Nanobody mutants against a DUF5655 domain-containing protein

The target was a DUF5655 domain-containing protein from Eubacteriales, possibly a single domain of the full protein.

Target sequence: MDVLRFFDRRPRELELYQAFAAKVLAARPDTHIRVLKSQITLENRHGFAFVSLPRRKVGEPSVVVSIGLPYRISSPRIWMAVEPYPNRWTHHLLLSDETQLDAELMGWITEAAAFAAAK

Starting nanobody (VHH): EVQLQASGGGLVQAGGSLRLSCAASGSIDFIFIMAWYRQSPGKERELVAKSEVLSTTYADSVKGRFTISNDAAKNTVDLQMNSLKPEDTAVYYCNAKAAVLRSTYYVAQDVWGQGTQVTVSS

The predicted pose of the binder on its target:
């Protein structure tokens, strides 16, 4: 029910989130998912990825996927990257289509989960 | 509590068809994998067909003969089995991996249905 409220009147965004969460859970079934007011956190010992809604209108229904790594990803897919703490980078990318859940993205998720588990 | 109910097994002549159905019930937020496994006497349980978000996987021995289909809105998965052979004789089990709310977290839960016997006579 919390997930349905988070995506209230946003059925396409819900589908995109569920596709993302399904791939993460299939690969890492020990993942816990916490639904907060403004973001959904995927975590093991710590949060390694987040899902949120874009703050400004975009041309098509999308969700923001955010990935925590100890380094900066150099890829045009990264919409924005910030370093809130030394050697801890948060990368934001838009997910608008399920085919974007490819090996590259899932590789970053794998690294992020390992980084979070080692802290 | 999530439960799976399988149905559609039975006895069929070689070359015939059967349709297995599996329905999920209980406190489920969504199912992200639905699968059919089978187990013949003296063998380990083996994957027959698996439906994921963007992919479907079949055992080599059933490709072209079996088709898995799912309806995420109804939480059901069916296995259409055509051109059945005596070696398809087994107990068939449905399996689901679902995200289920536990306290304040959604966690993955692995759920198995009761087996349904399929017997293919020559």

The site lay mainly along a target helix spanning Tyr17 to Ala26 and a strand from His32 to Val35, near the N-terminus. Both chains are numbered sequentially, without an antibody numbering scheme. All structures and effects on binding were computed, and none was measured. Each mutant was compared with the baseline, the best design up to that point.

The first mutant was Ala99Asp, in the nanobody's CDR3. The starting design had no reliable placement on the target, so Ala99 had no known partners. The modelled interaction got weaker. The mutant's position was also uncertain, leaving no contacts to explain the cost of the acidic side chain.

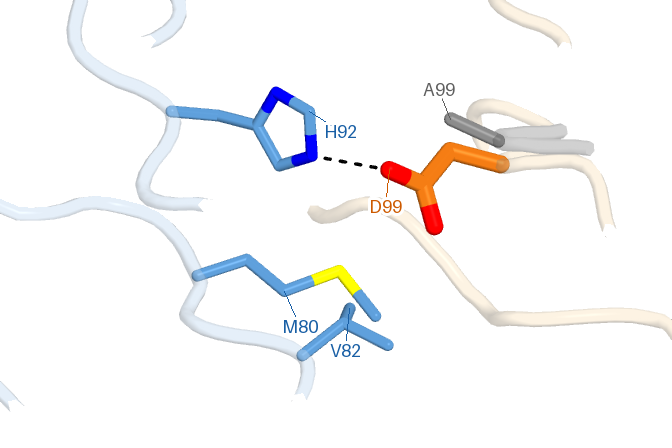
Ala99Asp near target Met80, Val82 and His92, with the old binder overlaid on the new pose, the old side chain gray, the new one orange and target residues blue. The close-ups each come from a single predicted structure, whose polar contacts are dashed; a bond that most other predictions lack is treated as absent in the text.

Tyr105Asp exchanged a CDR3 aromatic ring, whose contacts were likewise undefined, for a short acid. This was predicted to be deleterious. No dependable pose emerged, so the loss of ring surface was only a possible cause.

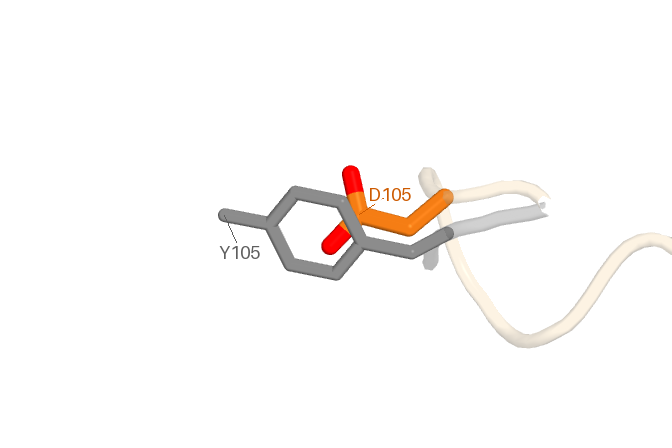
Tyr105Asp, with the old binder overlaid on the new pose and no target residue near enough to draw.

In CDR2, Leu54Gly removed a side chain with no established partner. The mutant was predicted to bind more weakly, and its placement stayed unresolved. Glycine gives up hydrophobic surface and loosens the backbone, either of which might have mattered.

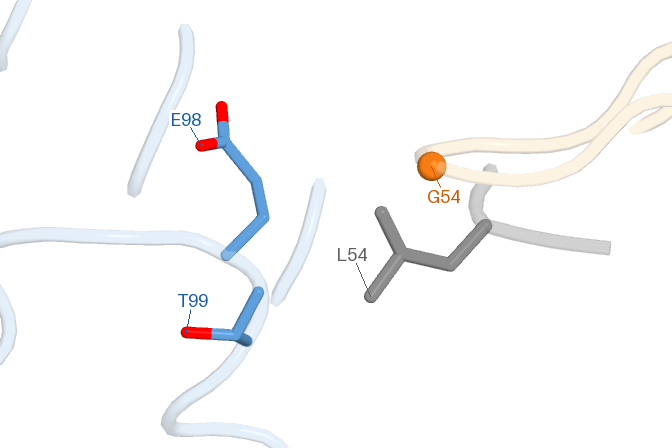
Leu54Gly beside target Glu98 and Thr99.

Phe30Met put a flexible thioether in place of a CDR1 ring that had no assignable contacts. The modelled interaction weakened. With neither version convincingly docked, the result had no structural explanation.

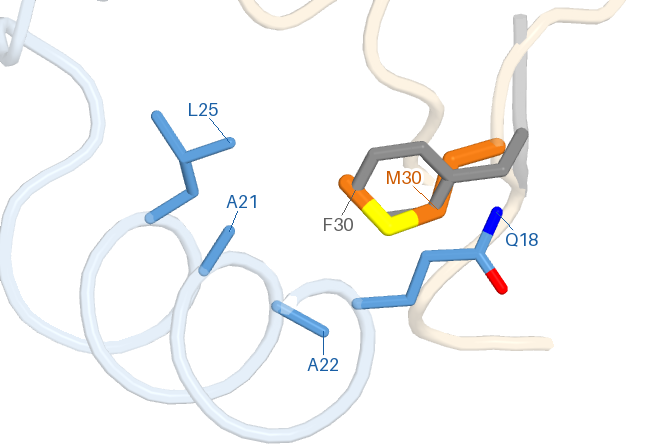
Phe30Met with target Gln18, Ala21, Ala22 and Leu25.

Phe30Tyr kept that same ring and added a hydroxyl. The prediction was for weaker binding. The pose remained too doubtful to show what the hydroxyl encountered.

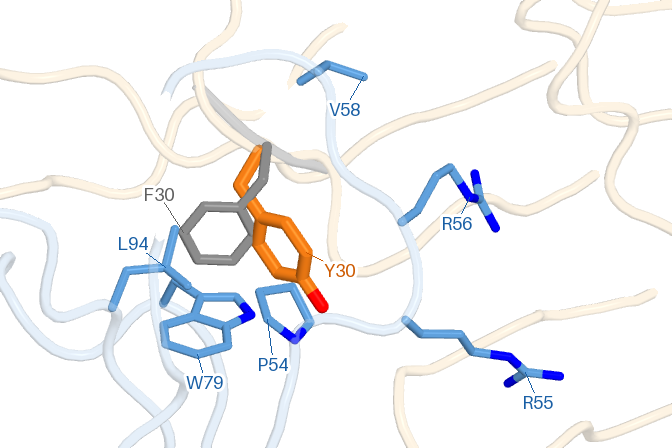
Phe30Tyr near target Pro54, Arg55, Arg56 and Trp79, with the old binder overlaid on the new pose.

Phe32Leu replaced another CDR1 aromatic, also without defined partners, with a smaller aliphatic group. The change was predicted to be deleterious. Reduced packing area was a plausible reason, but there was no trustworthy complex to check it against.

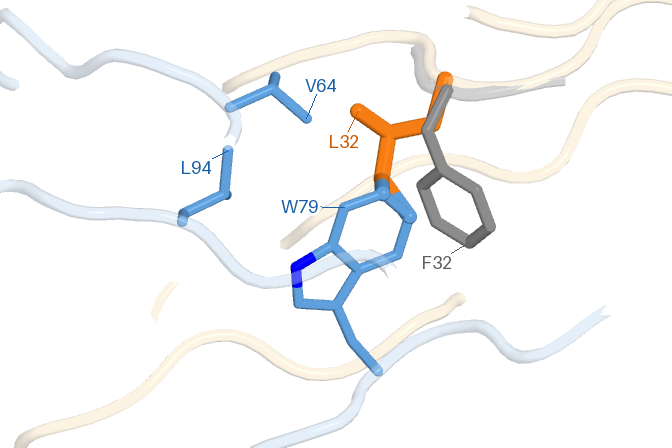
Phe32Leu near target Val64, Trp79 and Leu94, with the old binder overlaid on the new pose.

Phe30Leu made the same exchange at position 30, where the ring's surroundings were still unknown. Predicted binding was weaker. Again the nanobody found no settled position, and the cause stayed open.

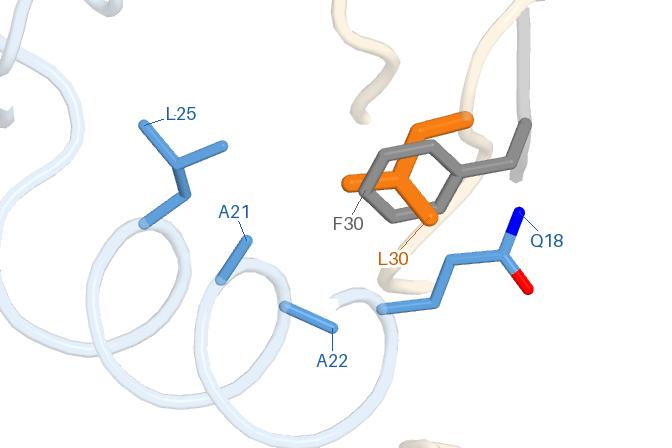
Phe30Leu with target Gln18, Ala21, Ala22 and Leu25.

Ala99Ser added a hydroxyl to the small CDR3 residue, which still had no identifiable contacts. The modelled interaction got weaker, with no reliable pose. Together with the aspartate result, this tentatively suggested that polarity was unwelcome here.

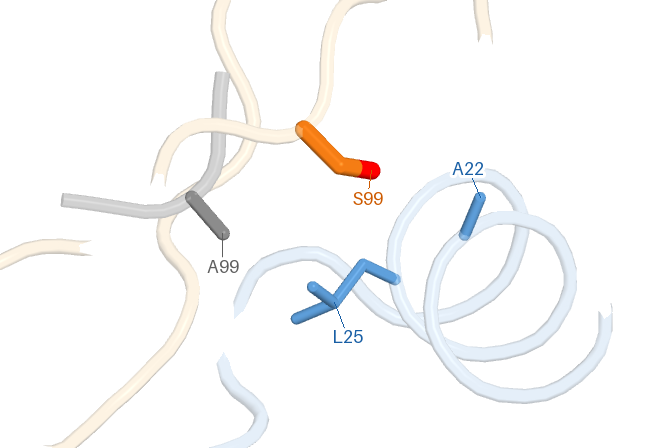
Ala99Ser beside target Ala22 and Leu25.

Asp29Glu lengthened an acidic CDR1 side chain of unknown contacts by one methylene. This mutant was predicted to bind more tightly and became the baseline. The nanobody now took a defined position, with Glu29 resting against target Val3. The extra reach may have allowed that contact while preserving the charge, though so small a contact hardly explained the settling of the whole complex.

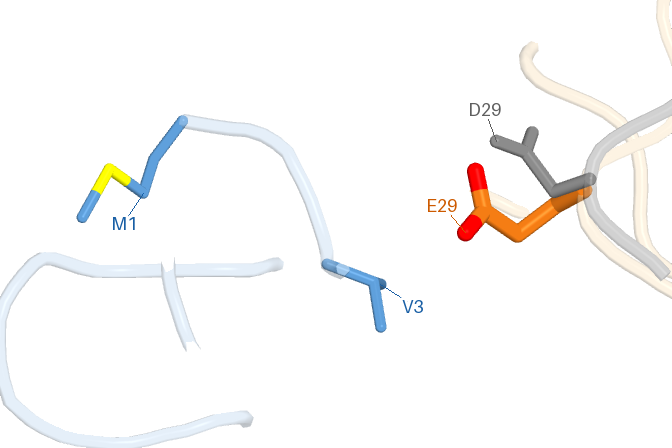
Asp29Glu with target Met1 and Val3.

Glu29Phe then substituted an aromatic ring for the glutamate lying against target Val3. It was predicted to be deleterious, and Glu29 was kept. Phe29 made no consistent contact with the target. A long, flexible, polar side chain apparently suited this spot better than a rigid hydrophobic one.

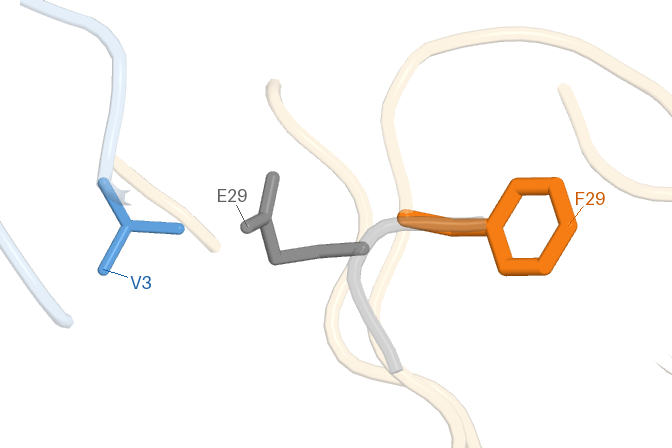
Glu29Phe beside target Val3.

Tyr105Arg altered a residue that, in the baseline, lay against His32 and Arg34 of the target strand and hydrogen-bonded to Arg34. The modelled interaction became much weaker, and the defined pose was lost. A positive charge beside Arg34 could have been repulsive. Since aspartate had also fared poorly in the starting design, loss of the ring was the simpler shared explanation.

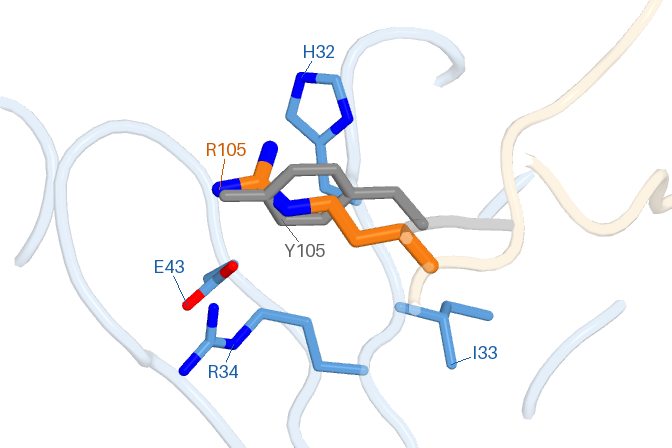
Tyr105Arg with target His32, Ile33, Arg34 and Glu43.

Ile33Phe enlarged the nanobody's CDR1 isoleucine, which touched Ala26 on the target helix. The mutant was predicted to bind far more weakly and could no longer be placed reliably. The ring may have been too bulky for the space by Ala26, or may have disturbed the nanobody's own packing at the base of the loop.

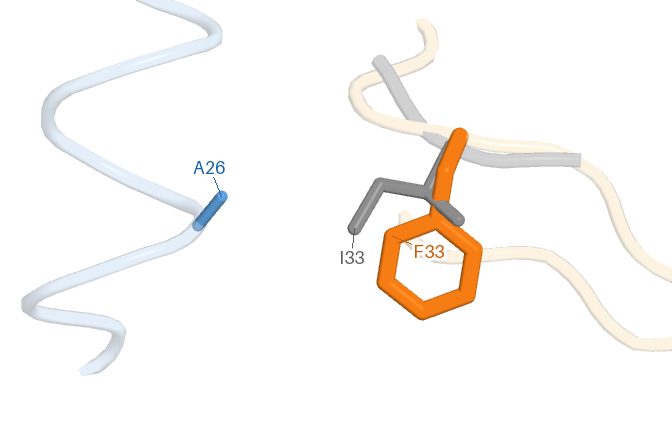
Ile33Phe near target Ala26, with the mutant overlaid on the earlier design's pose.

Ala99Leu extended a side chain that only grazed target Leu25. The change was predicted to be beneficial and joined Glu29 in the baseline. Leu99 packed against target Leu25 and Ile33, probably filling a hydrophobic gap between helix and strand, which would also fit the earlier results with aspartate and serine. Elsewhere, nanobody Val53 gained contact with target Ala22, while nanobody Phe32 and Tyr106 lost their contacts with target Ala26 and Val3, respectively.

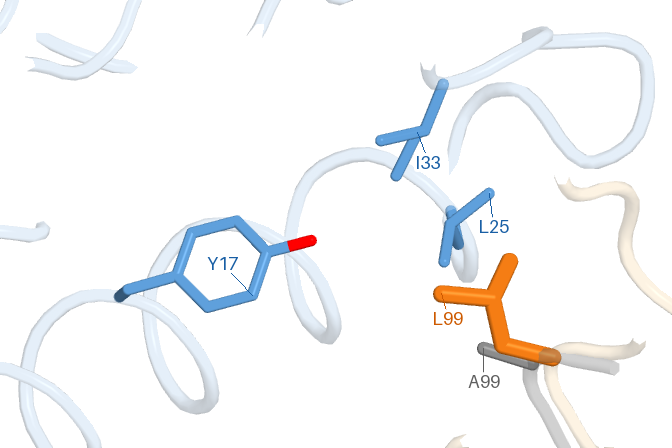
Ala99Leu with target Tyr17, Leu25 and Ile33.

Phe30Met was tried again, now with Glu29 and Leu99 present and the phenylalanine sitting on target Gln18 and Ala22. This time the modelled interaction got stronger, and Met30 was carried forward. It kept those partners and also reached Ala21. Nanobody Phe32 and Ile33 both picked up contact with target Ala26, although nanobody Thr104 lost a hydrogen bond to target Arg34. Flexible methionine may have let CDR1 sit more snugly on the helix. Its opposite effect in the starting design suggested that this advantage depended on the earlier changes.

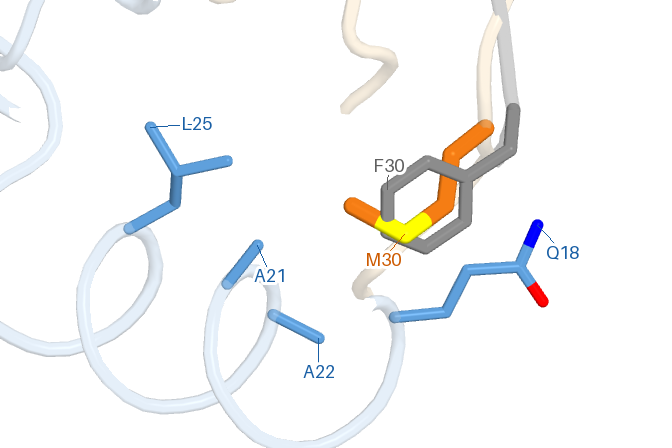
Phe30Met with target Gln18, Ala21, Ala22 and Leu25.

Tyr105Phe removed the hydroxyl from the ring lying on target His32 and Arg34, which by now made no hydrogen bond to Arg34. The change was predicted to be neutral, so the baseline retained tyrosine. Phe105 had the same partners, implying that the ring supplied the useful contact.

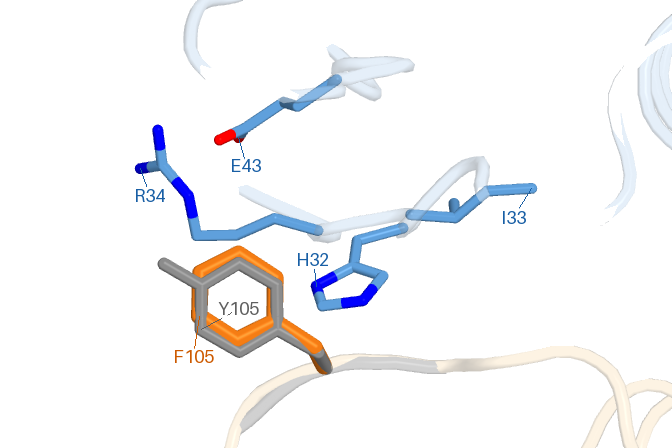
Tyr105Phe with target His32, Ile33, Arg34 and Glu43.

Tyr106Ile changed the next CDR3 residue, which packed against target Ile33 and Val35 and formed a backbone-to-backbone hydrogen bond with that isoleucine. Predicted binding was much weaker, and the pose became unreliable. Isoleucine can make the same backbone bond, so the likelier problem was its shape. The short, branched side chain probably could not cover the surface that the ring had, leaving the backbone pairing unsupported.

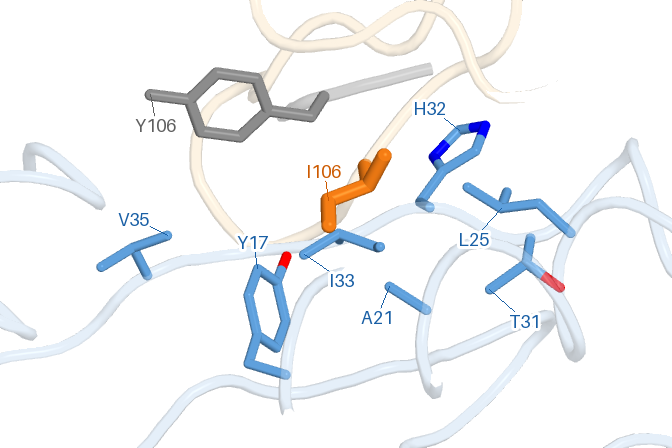
Tyr106Ile near target Tyr17, Leu25, Ile33 and Val35, with the mutant overlaid on the earlier design's pose.

Phe32Tyr added a hydroxyl to the CDR1 ring that covered target Ala22, Leu25 and Ala26. The modelled interaction was essentially unchanged, and phenylalanine stayed. Tyr32 touched the same residues, so the hydroxyl seemed to be accommodated without contributing anything.

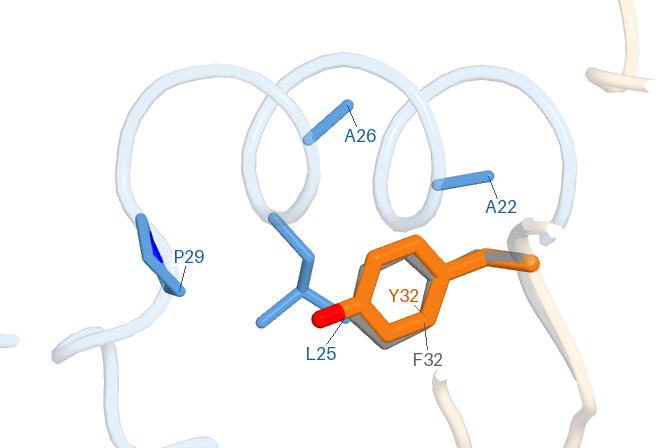
Phe32Tyr with target Ala22, Leu25, Ala26 and Pro29.

The best design overall was Asp29Glu/Phe30Met/Ala99Leu. It was predicted to bind far more tightly than the starting nanobody, although its interface was modelled with only moderate confidence.

Final sequence: EVQLQASGGGLVQAGGSLRLSCAASGSIEMIFIMAWYRQSPGKERELVAKSEVLSTTYADSVKGRFTISNDAAKNTVDLQMNSLKPEDTAVYYCNAKALVLRSTYYVAQDVWGQGTQVTVSS

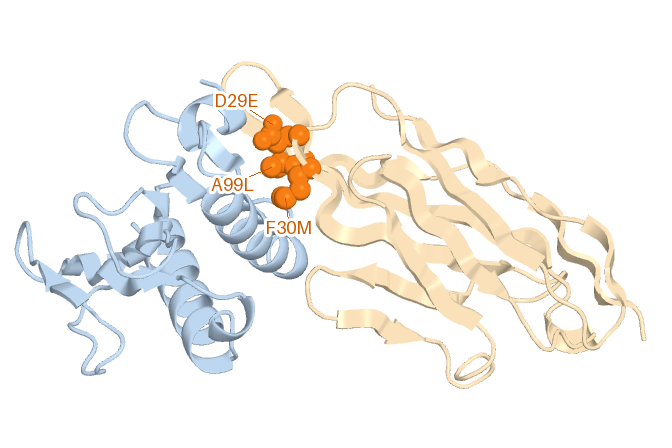
The final complex, with the target pale blue, the nanobody pale orange and the side chains that differ from the start as orange spheres.

On this target, the predictions favored hydrophobic coverage of the helix combined with aromatic packing and a backbone hydrogen bond along the strand. On the helix, nanobody Met30 lay over Gln18, Ala21 and Ala22, and was preferred to phenylalanine only once Glu29 and Leu99 were present. Nanobody position 32 took either phenylalanine or tyrosine over Ala22, Leu25 and Ala26, with its neighbor Ile33 also meeting Ala26. Leucine at position 99 linked target Leu25 on the helix to target Ile33 on the strand.

Along the strand, the predictions favored an aromatic ring at nanobody position 105, with or without a hydroxyl, against target His32 and Arg34, and tyrosine at 106 against target Ile33 and Val35. Glutamate was the preferred residue at 29, beside target Val3. Nanobody Val53 on target Ala19 and Ala22, Leu54 on Glu98 and Val107 on His32 completed the interface, though their preferences were barely explored or untested.

The changes most clearly to avoid, by prediction, were phenylalanine at nanobody position 33, arginine at 105 and isoleucine at 106, followed by phenylalanine at 29. Small polar residues at 99, aspartate at 105, leucine at 32, leucine or tyrosine at 30 and glycine at 54 were also disfavored, but only in a design with no settled pose. As Phe30Met showed, such a result can reverse once the rest of the binder has changed.